User: The target is a bacterial NAD(P)H-dependent oxidoreductase: MTDARKVLPEIVDSLNWRYATKKFDSEKKLDDETLEKLLEALRLSASSFGLQPWKFIVVSDPEIKKQLPAVSWGQMQPQDCSHLVVICRIAELDEAFVDKFLNASATTRGVTVDSLAPYSAMIKGFLSNSKDKETWAEKQCYIALGTLLTAAAHLGVDACPMEGFDAAAYDKILGLEKQGCHSVVICPVGYRASDDKYAQAPKVRFQAEDVIVRI
The starting binder is a nanobody, numbered sequentially along its chain: QVKLEESGGGSVQAGGSLRLSCAASGHIPDDYFMGWFRQVPGKEREGVARINSLDGDTWYADSVRDRFTISQDNAKNTVYLQMNSLKLEDTAIYYCTLNYFGGSSTPGPVTVWGQGTQVTVSS

Predicted starting complex, target first:
């Protein structure tokens, strides 16, 4: 194999290479293998308790995608990308959702659900005492976003995380109520256009000594 | 602290023209979109047109393409929407917006909305 893109780059080089892509080449799509790797990396995202209070909606239908710029402040990335990843929180973080997670845990670990009762009580107690468990779930979605951005960079895939969209309109257009979730943040993925002027903009980061404190 | 002041709305017969203006005042960052959303009663807001302050790049909703033209006067931090060949379905409240996108940074949420101006197109 002599395709240079299949050599895994150093992590810092990948993170320097990526940027919040302002213009995608609408003629370039991820192949199935690359998309599957990216989505698997996303599915493997860490979360508090491992509770995974999310759903990932992957939009590729051009007729749906062309409706999105009007509800994304005129930004074209949701339309012109190869695939749009919509990172959603679970709408109802209730005991049934926790029980679903515990059943999956029991199956994976080869134990009974009853043996997880102390863990069940802890998670259910946390959710019942939370002042805003929806905000907590949104924080978990941003962990998944961070995983997606890093994985995309490692795969040589461009990505643009976006908060500039009408979440209620996205939920309606994409039918997310029927999926039991609400949109939190979106991430078009694909390949940068050759004329994206922002690809050459220098990264702005605070100096390391200003944001990294060693104790 | 950024304020948007809209003007130029009103009533017009189908086929007519109107020109909306939006002036931004206050401490305005570099690298922003200014533009227009509209809301038809009973429907959600939709984007109409926007312009990138830095390079003048424009976007138009398909429903207004070739009829509406967005332009800017950066010396006055003012954006204009020339609306030609107006149709009944263009009747809406038009909101000026400003959205900061920060150069190479992630596009953020819309940061400023105008109060809205009514455009009414009659037959």
């Amino acid at each position: 194999m002599t395709d240079a893109r299949k050599v895994l780059p150093e992590i810092v080089d990948s993170l320097n290479w990526r940027y919040a892509t302002k213009k995608f080449d609408s003629e370039k799509k991820l192949d199935d293998e690359t998309l599957e790797k990216l989505l698997e990396a996303l599915r493997l995202s860490a979360s508090s308790f491992g509770l995974q209070p999310w759903k990932f909606i992957v939009v590729s239908d051009p007729e749906i995608k062309k409706q999105l710029p009007a509800v994304s402040w005129g930004q074209m990335q949701p339309q012109d990308c190869s695939h749009l990843v919509v990172i959603c929180r679970i709408a109802e973080l209730d005991e049934a959702f926790v029980d679903k997670f515990l059943n999956a845990s029991a199956t994976t670990r080869g134990v009974t659900v009853d043996s997880l009762a102390p863990y069940s009580a802890m998670i259910k107690g946390f959710l019942s005492n939370s002042k805003d468990k929806e905000t907590w779930a949104e924080k978990q979605c941003y962990i998944a976003l961070g995983t997606l951005l890093t994985a995309a960079a490692h795969l040589g895939v461009d990505a643009c995380p976006m908060e500039g969209f009408d979440a209620a309109a996205y939920d309606k257009i994409l039918g997310l109520e029927k999926q039991g979730c609400h949109s939190v943040v979106i991430c078009p993925v694909g390949y940068r256009a050759s004329d994206d002027k922002y690809a050459q903009a220098p990264k702005v980061r605070f100096q390391a000594e200003d944001v990294i404190v060693r104790i | 602290q950024v304020k948007l002041e809209e003007s130029g709305g009103g009533s017009v017969q189908a086929g007519g023209s109107l020109r909306l203006s939006c002036a931004a005042s206050g401490h305005i960052p570099d690298d922003y979109f200014m533009g227009w959303f509209r809301q038809v009663p009973g429907k959600e807001r939709e984007g109409v047109a926007r312009i990138n302050s830095l390079d003048g790049d424009t976007w138009y909703a398909d429903s207004v393409r070739d009829r509406f033209t967005i332009s800017q006067d950066n010396a006055k931090n003012t954006v204009y929407l020339q609306m030609n060949s107006l149709k009944l379905e263009d009747t809406a409240i038009y909101y000026c917006t400003l959205n900061y996108f920060g150069g190479s940074s992630t596009p953020g949420p819309v940061t400023v909305w105008g109060q809205g101006t009514q455009v009414t197109v009659s037959s």
How does it sit?

Advisor: All structures and binding effects here are computed, not measured. CDR3 runs along target loops, with P107 against the target's K22, Q75, C160 and M162 and hydrogen-bonded, backbone to backbone, to E163. In CDR2, W59 covers the target's P69, A70, G74 and M76, while D55 pairs with target K197. Binder F37 and V110 meet target W73. This design is the first reference.

User: Predict the effect of G102S on complex formation.

Advisor: Complex formation is predicted to be disfavoured. G102, in CDR3, has no lasting target contact, and the serine variant cannot be placed reliably, so contacts offer no explanation. The reference stays.

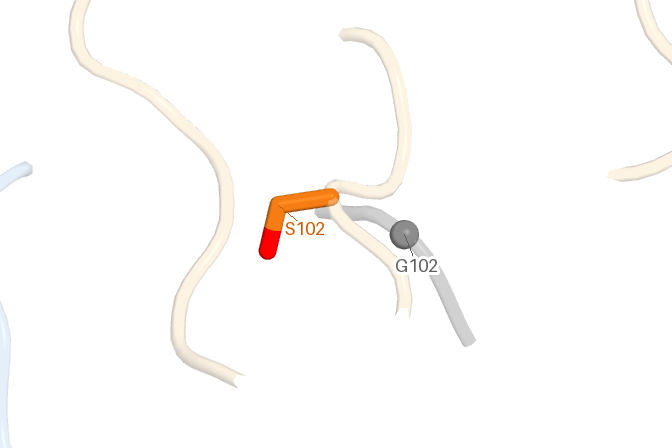
G102S, with no target residue near enough to draw; close-ups show old side chains gray, new ones orange and target residues blue. The close-ups each come from a single predicted structure, whose polar contacts are dashed; a bond that most other predictions lack is treated as absent in the text.

User: Were the binder to carry L54I/D55G/F101L/P109D, how would it fare?

Advisor: Likely far worse than the reference, with no dependable pose. D55G removes the charge paired with target K197, F101L removes a ring lying against target Y198, and P109D puts an acid near target E163. Any of these might hurt, as might changing L54, which only grazes that tyrosine.

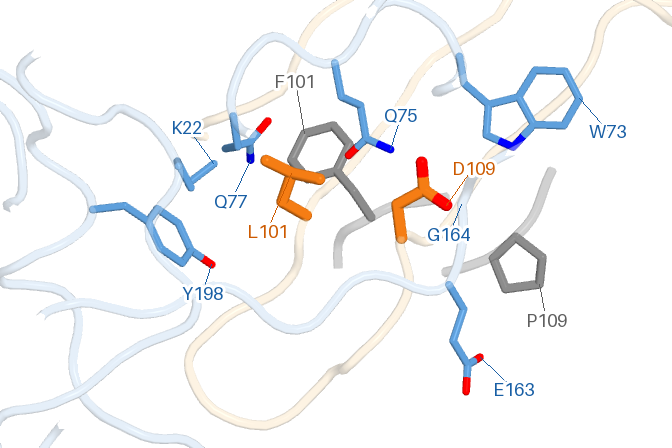
F101L and P109D, with target W73, E163, G164 and Y198.

User: Does G103P/P107G make the association less stable?

Advisor: Yes, it is predicted to be less stable, and the pose becomes uncertain. Proline restricts the backbone where G103 bonds to target K22, while glycine removes the ring that P107 sets against target C160 and M162. Either could unsettle CDR3.

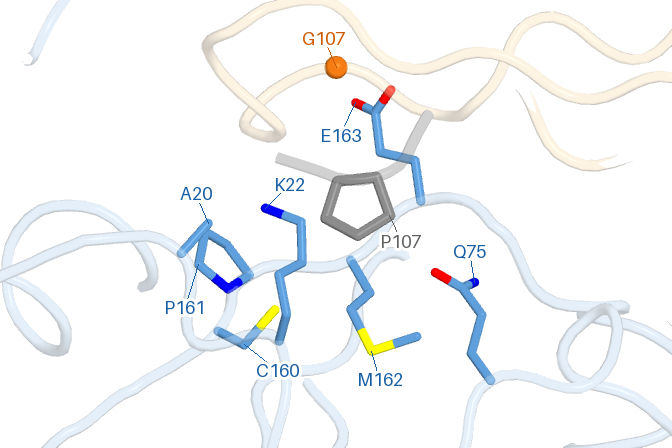
P107G laid onto the earlier design's pose, with target K22, Q75, C160 and M162.

User: Summarise the binding consequence of F101I/S104N/T106I/G108R.

Advisor: Enhanced binding is predicted, making this the reference. Within CDR3, N104 reaches further than serine and hydrogen-bonds to the backbone of target V204. R108 forms a salt bridge with target E163, which glycine only brushed. I106 keeps target P161 and adds E163, and I101 stays against target Y198. G103 loses its bond to target K22. The new polar pairings plausibly help, but no edit is tested alone.

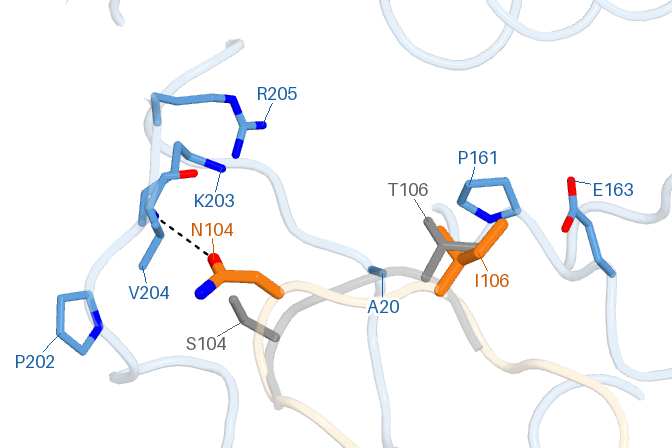
S104N and T106I, with target P161, E163 and V204.

User: Would you expect G102A/N104D/S105I/P107G to loosen the hold?

Advisor: Yes, the predicted hold loosens greatly, and no reliable pose emerges. Aspartate cannot donate the side-chain hydrogen bond that N104 offers target V204. The variant also removes the P107 ring and adds bulk at 102 and 105, both near target K22, so the cause is unresolved.

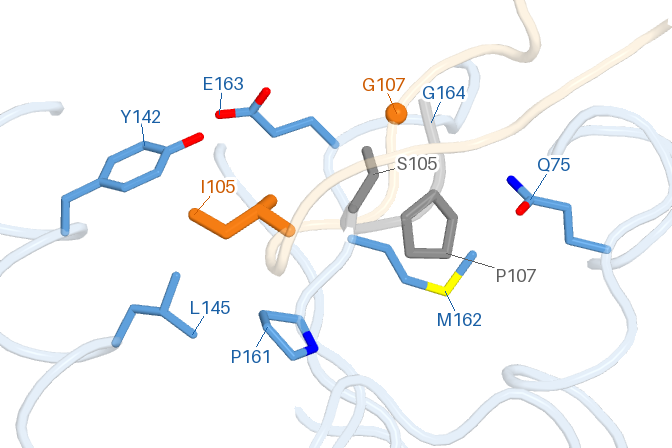
P107G and S105I, with target Q75, Y142, P161 and M162.

User: If the current reference carried G102S, would binding get stronger?

Advisor: Yes, it is predicted to strengthen, and the edit is kept. G102 only skims target K22, whereas S102 bonds to it through the backbone, although P107 loses contact with target Q75. The same edit hurt the starting design, so its value seems to depend on the surrounding loop.

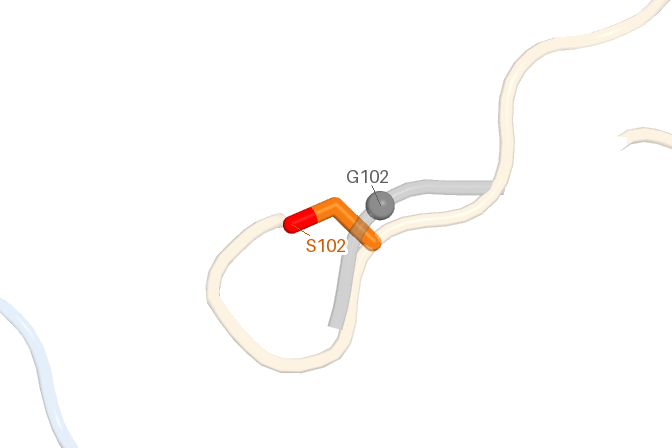
G102S, with no target residue close enough to be shown.

User: What does P107N do to complex formation?

Advisor: It is predicted to be strongly disfavoured. Asparagine keeps proline's contacts with target C160 and M162 and adds hydrogen bonds to target K22 and Q75. However, N104 loses target V204, and binder D31 leaves target Y198. The local gain may come at the cost of the fit elsewhere, and the reference stays.

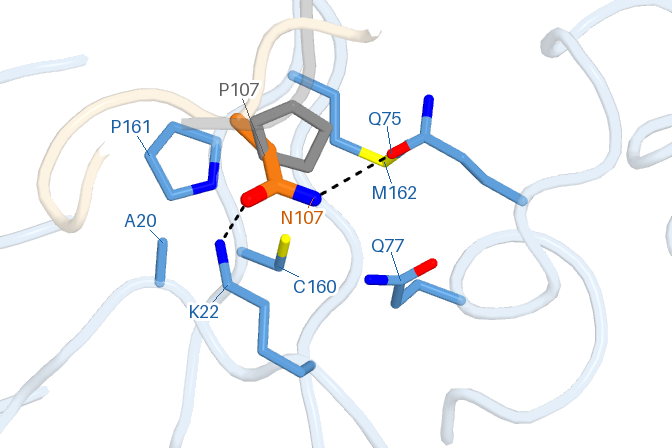
P107N, with target K22, Q75, C160 and M162.

User: How would N52D/S105G/P107N/T111P fare against the reference?

Advisor: Likely better, so all four edits carry forward. N107 again bonds to target Q75, but now N104 keeps V204. P111 meets target W73, which threonine did not, and binder F33 and N99 join it there. In CDR2, D52 edges toward target K22, and D57 gains a salt bridge with target K23. G105 gives up serine's backbone bond to K22, and I101 leaves target Y198. The accompanying edits evidently offset the cost of N107, perhaps because glycine lets the loop adjust.

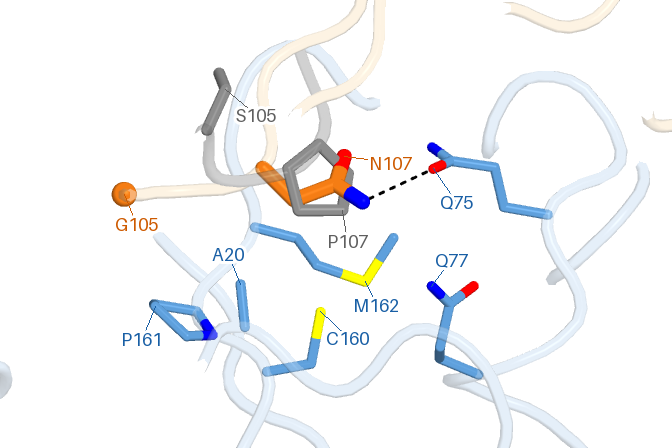
P107N and S105G, with target A20, Q75, P161 and M162.

User: Does D52G destabilise the association?

Advisor: Yes, it is predicted to be much less stable. D52 touches target K22 and Y198 only lightly, and glycine has no lasting contact. Binder L54 also loses target Y198, and N104 loses its bond to target V204, although D31 gains a salt bridge with target K197. The aspartate may matter through attraction to K22 or by positioning neighbouring loops.

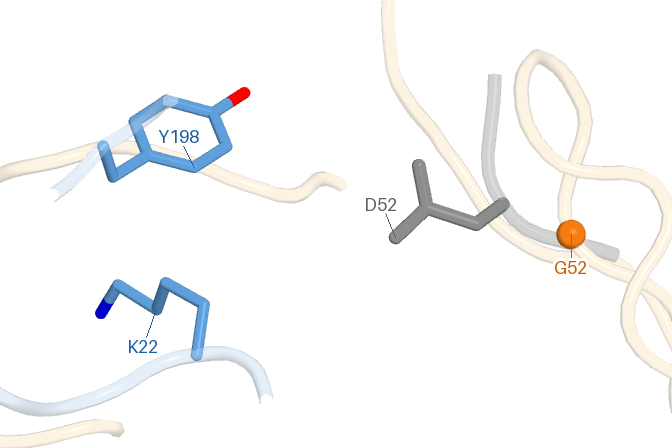
D52G, with target K22 and Y198.

User: What is the binding consequence of G103W/G105N?

Advisor: Essentially unaltered binding is predicted, so the reference stays. Where G103 made only glancing contact, tryptophan rests against target Y198 and A201. N105 touches little, like the glycine before it. N104 trades target V204 for P202 and K203, so gains and losses may cancel.

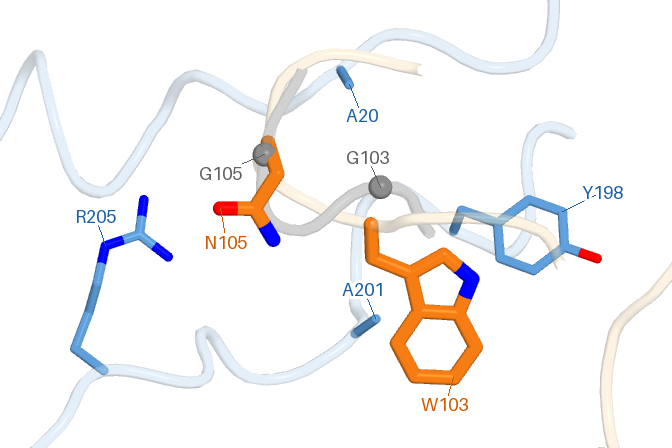
G103W and G105N, with target A20, Y198, A201 and R205.

User: Would D52I/N104F/N107F/P111M loosen the hold?

Advisor: Yes, a far looser hold is predicted, without a trustworthy pose. Phenylalanines cannot make the side-chain hydrogen bonds that N104 forms with target V204 and R205, or N107 with target Q75. The charge at 52 and the proline against target W73 also go, so no single loss can be blamed.

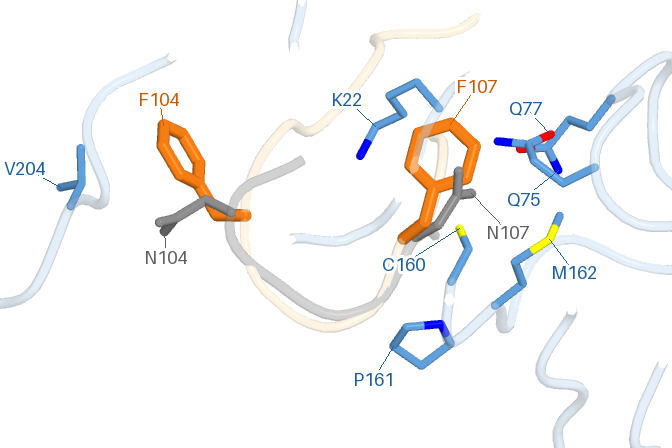
N107F and N104F, with target Q75, M162 and V204.

User: Would binding get stronger with D31V/L54V/G103L/G105K?

Advisor: No, it is predicted to weaken instead. Both valines still contact target Y198, and L103 adds contact with Y198 and A201, while K105 finds no charge partner. N104 loses target V204 and its side-chain bond to R205, a loss that the extra nonpolar contact apparently does not repay.

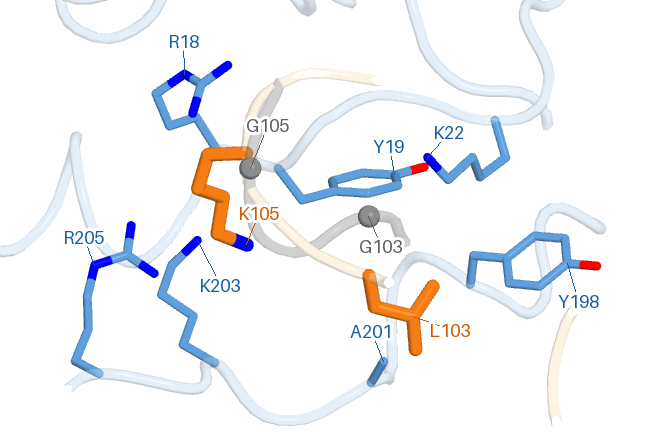
G103L and G105K, with target Y198, A201 and R205.

User: Predict the effect of I28L/F33M on complex formation.

Advisor: It is predicted to be favoured, and this becomes the reference. Both edits lie in CDR1. Position 28 has no stable target contact with either residue. M33 keeps phenylalanine's contact with target Q75 but drops W73, while I101 regains target Y198. A flexible methionine may let the loops settle better, though the contacts explain little.

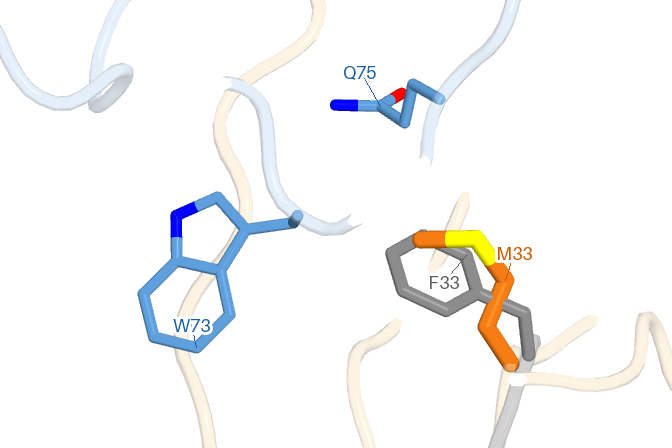
F33M, with target W73 and Q75.

User: How would the binder fare with D57P?

Advisor: Likely worse than the reference. This CDR2 edit exchanges a salt bridge with target K23 for nonpolar contact with target M76, and I101 slips off target Y198. Binder D31 and D55 gain salt bridges with target K22 and K197, apparently without compensating. Proline may also strain the loop.

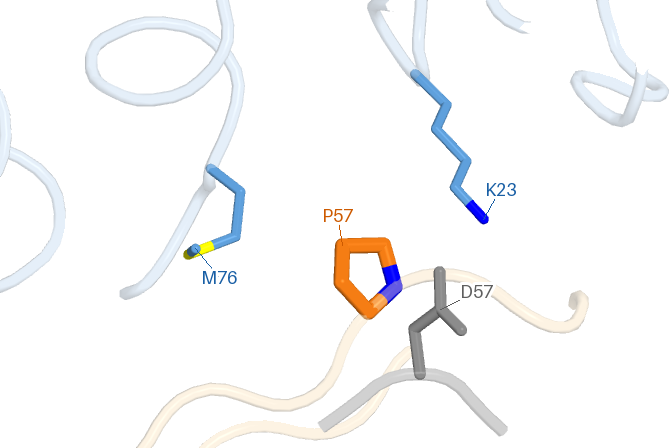
D57P, with target K23 and M76.

User: Does G105P make the association less stable?

Advisor: Yes, much less stable by prediction. Both residues merely skim target A20 and P161, but with proline, N104 loses target V204 and I101 loses target Y198. Since asparagine here was tolerated alongside W103, proline's rigid backbone is a likelier problem than simply having a side chain.

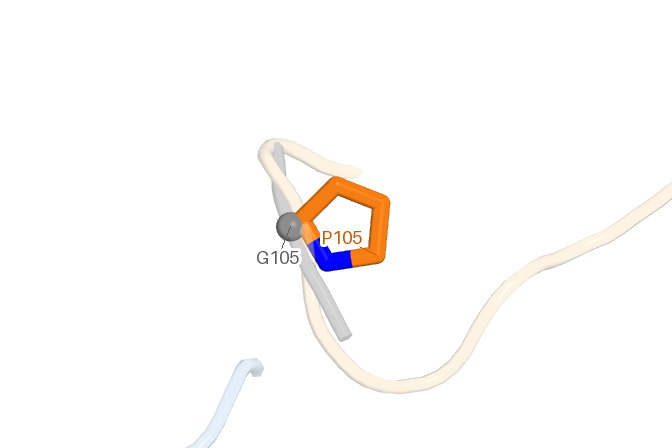
G105P, with no target residue within drawing range.

User: Summarise what D31H/G103S/N107S/R108S does to binding.

Advisor: Reduced binding is predicted. S107 preserves asparagine's contacts, and S103 keeps the backbone bond to target A20 while adding contact with K22 and Y198. But S108 replaces the salt bridge to target E163 with a hydrogen bond, and H31 loses aspartate's hydrogen bond to target Y198. Those two changes are plausible causes, though neither is isolated.

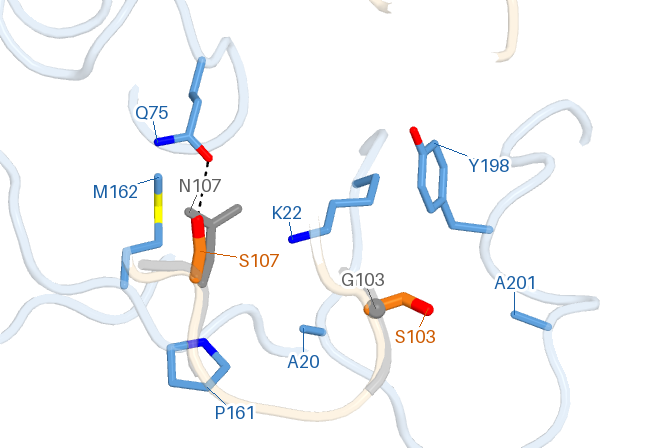
N107S and G103S, with target A20, K22, Q75 and Y198.

User: Would you expect N107Q to loosen the hold?

Advisor: Yes, it is predicted to loosen. Glutamine keeps the backbone bonds to target P161 and E163, but lies against target A20 and C160 and no longer bonds to Q75. G103 and N104 lose backbone bonds to target A20 and R205. The extra methylene probably misplaces the amide and nudges the loop.

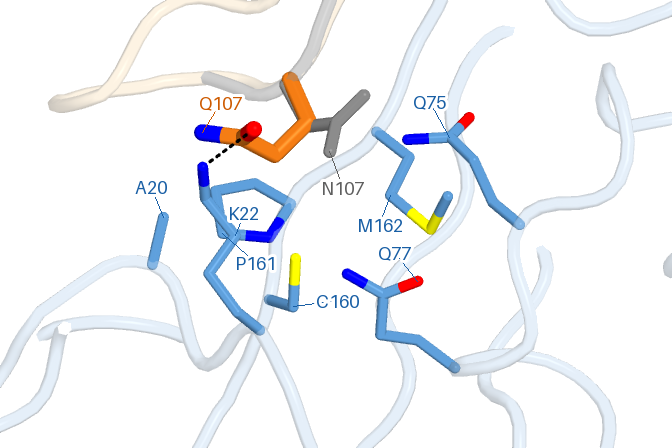
N107Q, with target A20, Q75, C160 and M162.

User: Which design comes out best overall?

Advisor: The one carrying I28L/F33M/N52D/F101I/G102S/S104N/S105G/T106I/P107N/G108R/T111P. It is predicted to bind far better than the start, with a confidently modelled interface.
Its sequence is: QVKLEESGGGSVQAGGSLRLSCAASGHLPDDYMMGWFRQVPGKEREGVARIDSLDGDTWYADSVRDRFTISQDNAKNTVYLQMNSLKLEDTAIYYCTLNYISGNGINRPVPVWGQGTQVTVSS

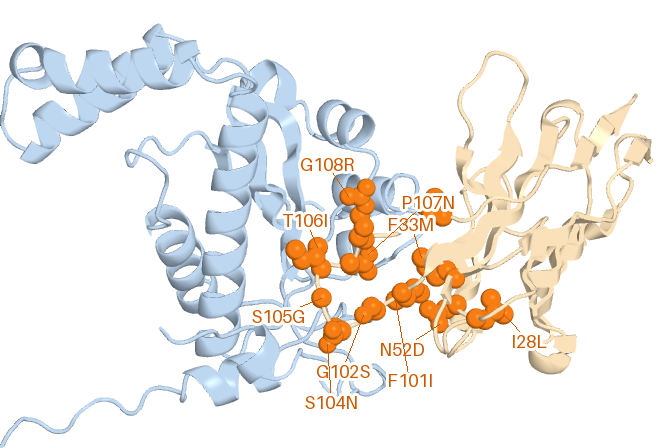
The final complex, with the target pale blue, the binder pale orange and side chains that differ from the start as orange spheres.

User: What does this target want from a binder?

Advisor: The predictions favour a CDR3 that follows the target's P161–G164 loop, with nonpolar I106 against Y142 and P161, a short polar side chain at 107 reaching Q75, and positive R108 opposite E163. N107 works only with supporting edits. An amide at 104 suits target V204 and R205, and several weaker variants lose its bond to V204.

In CDR2, they favour acids at 52 and 57, facing target K22 and K23 in the final model. Nonpolar surface suits the rest: binder F37, P109, P111 and W113 around target W73, L54 and I101 against target Y198, and W59 over target P69 and M76, although F37, W59 and W113 are never varied.

They argue against proline at 57 or 105, glycine at 52 and glutamine at 107. Less certainly, because other edits come along, they disfavour glycine at 107 and aromatic rings replacing the two asparagines at 104 and 107. Added bulk at 103 brings contact without any predicted gain in binding.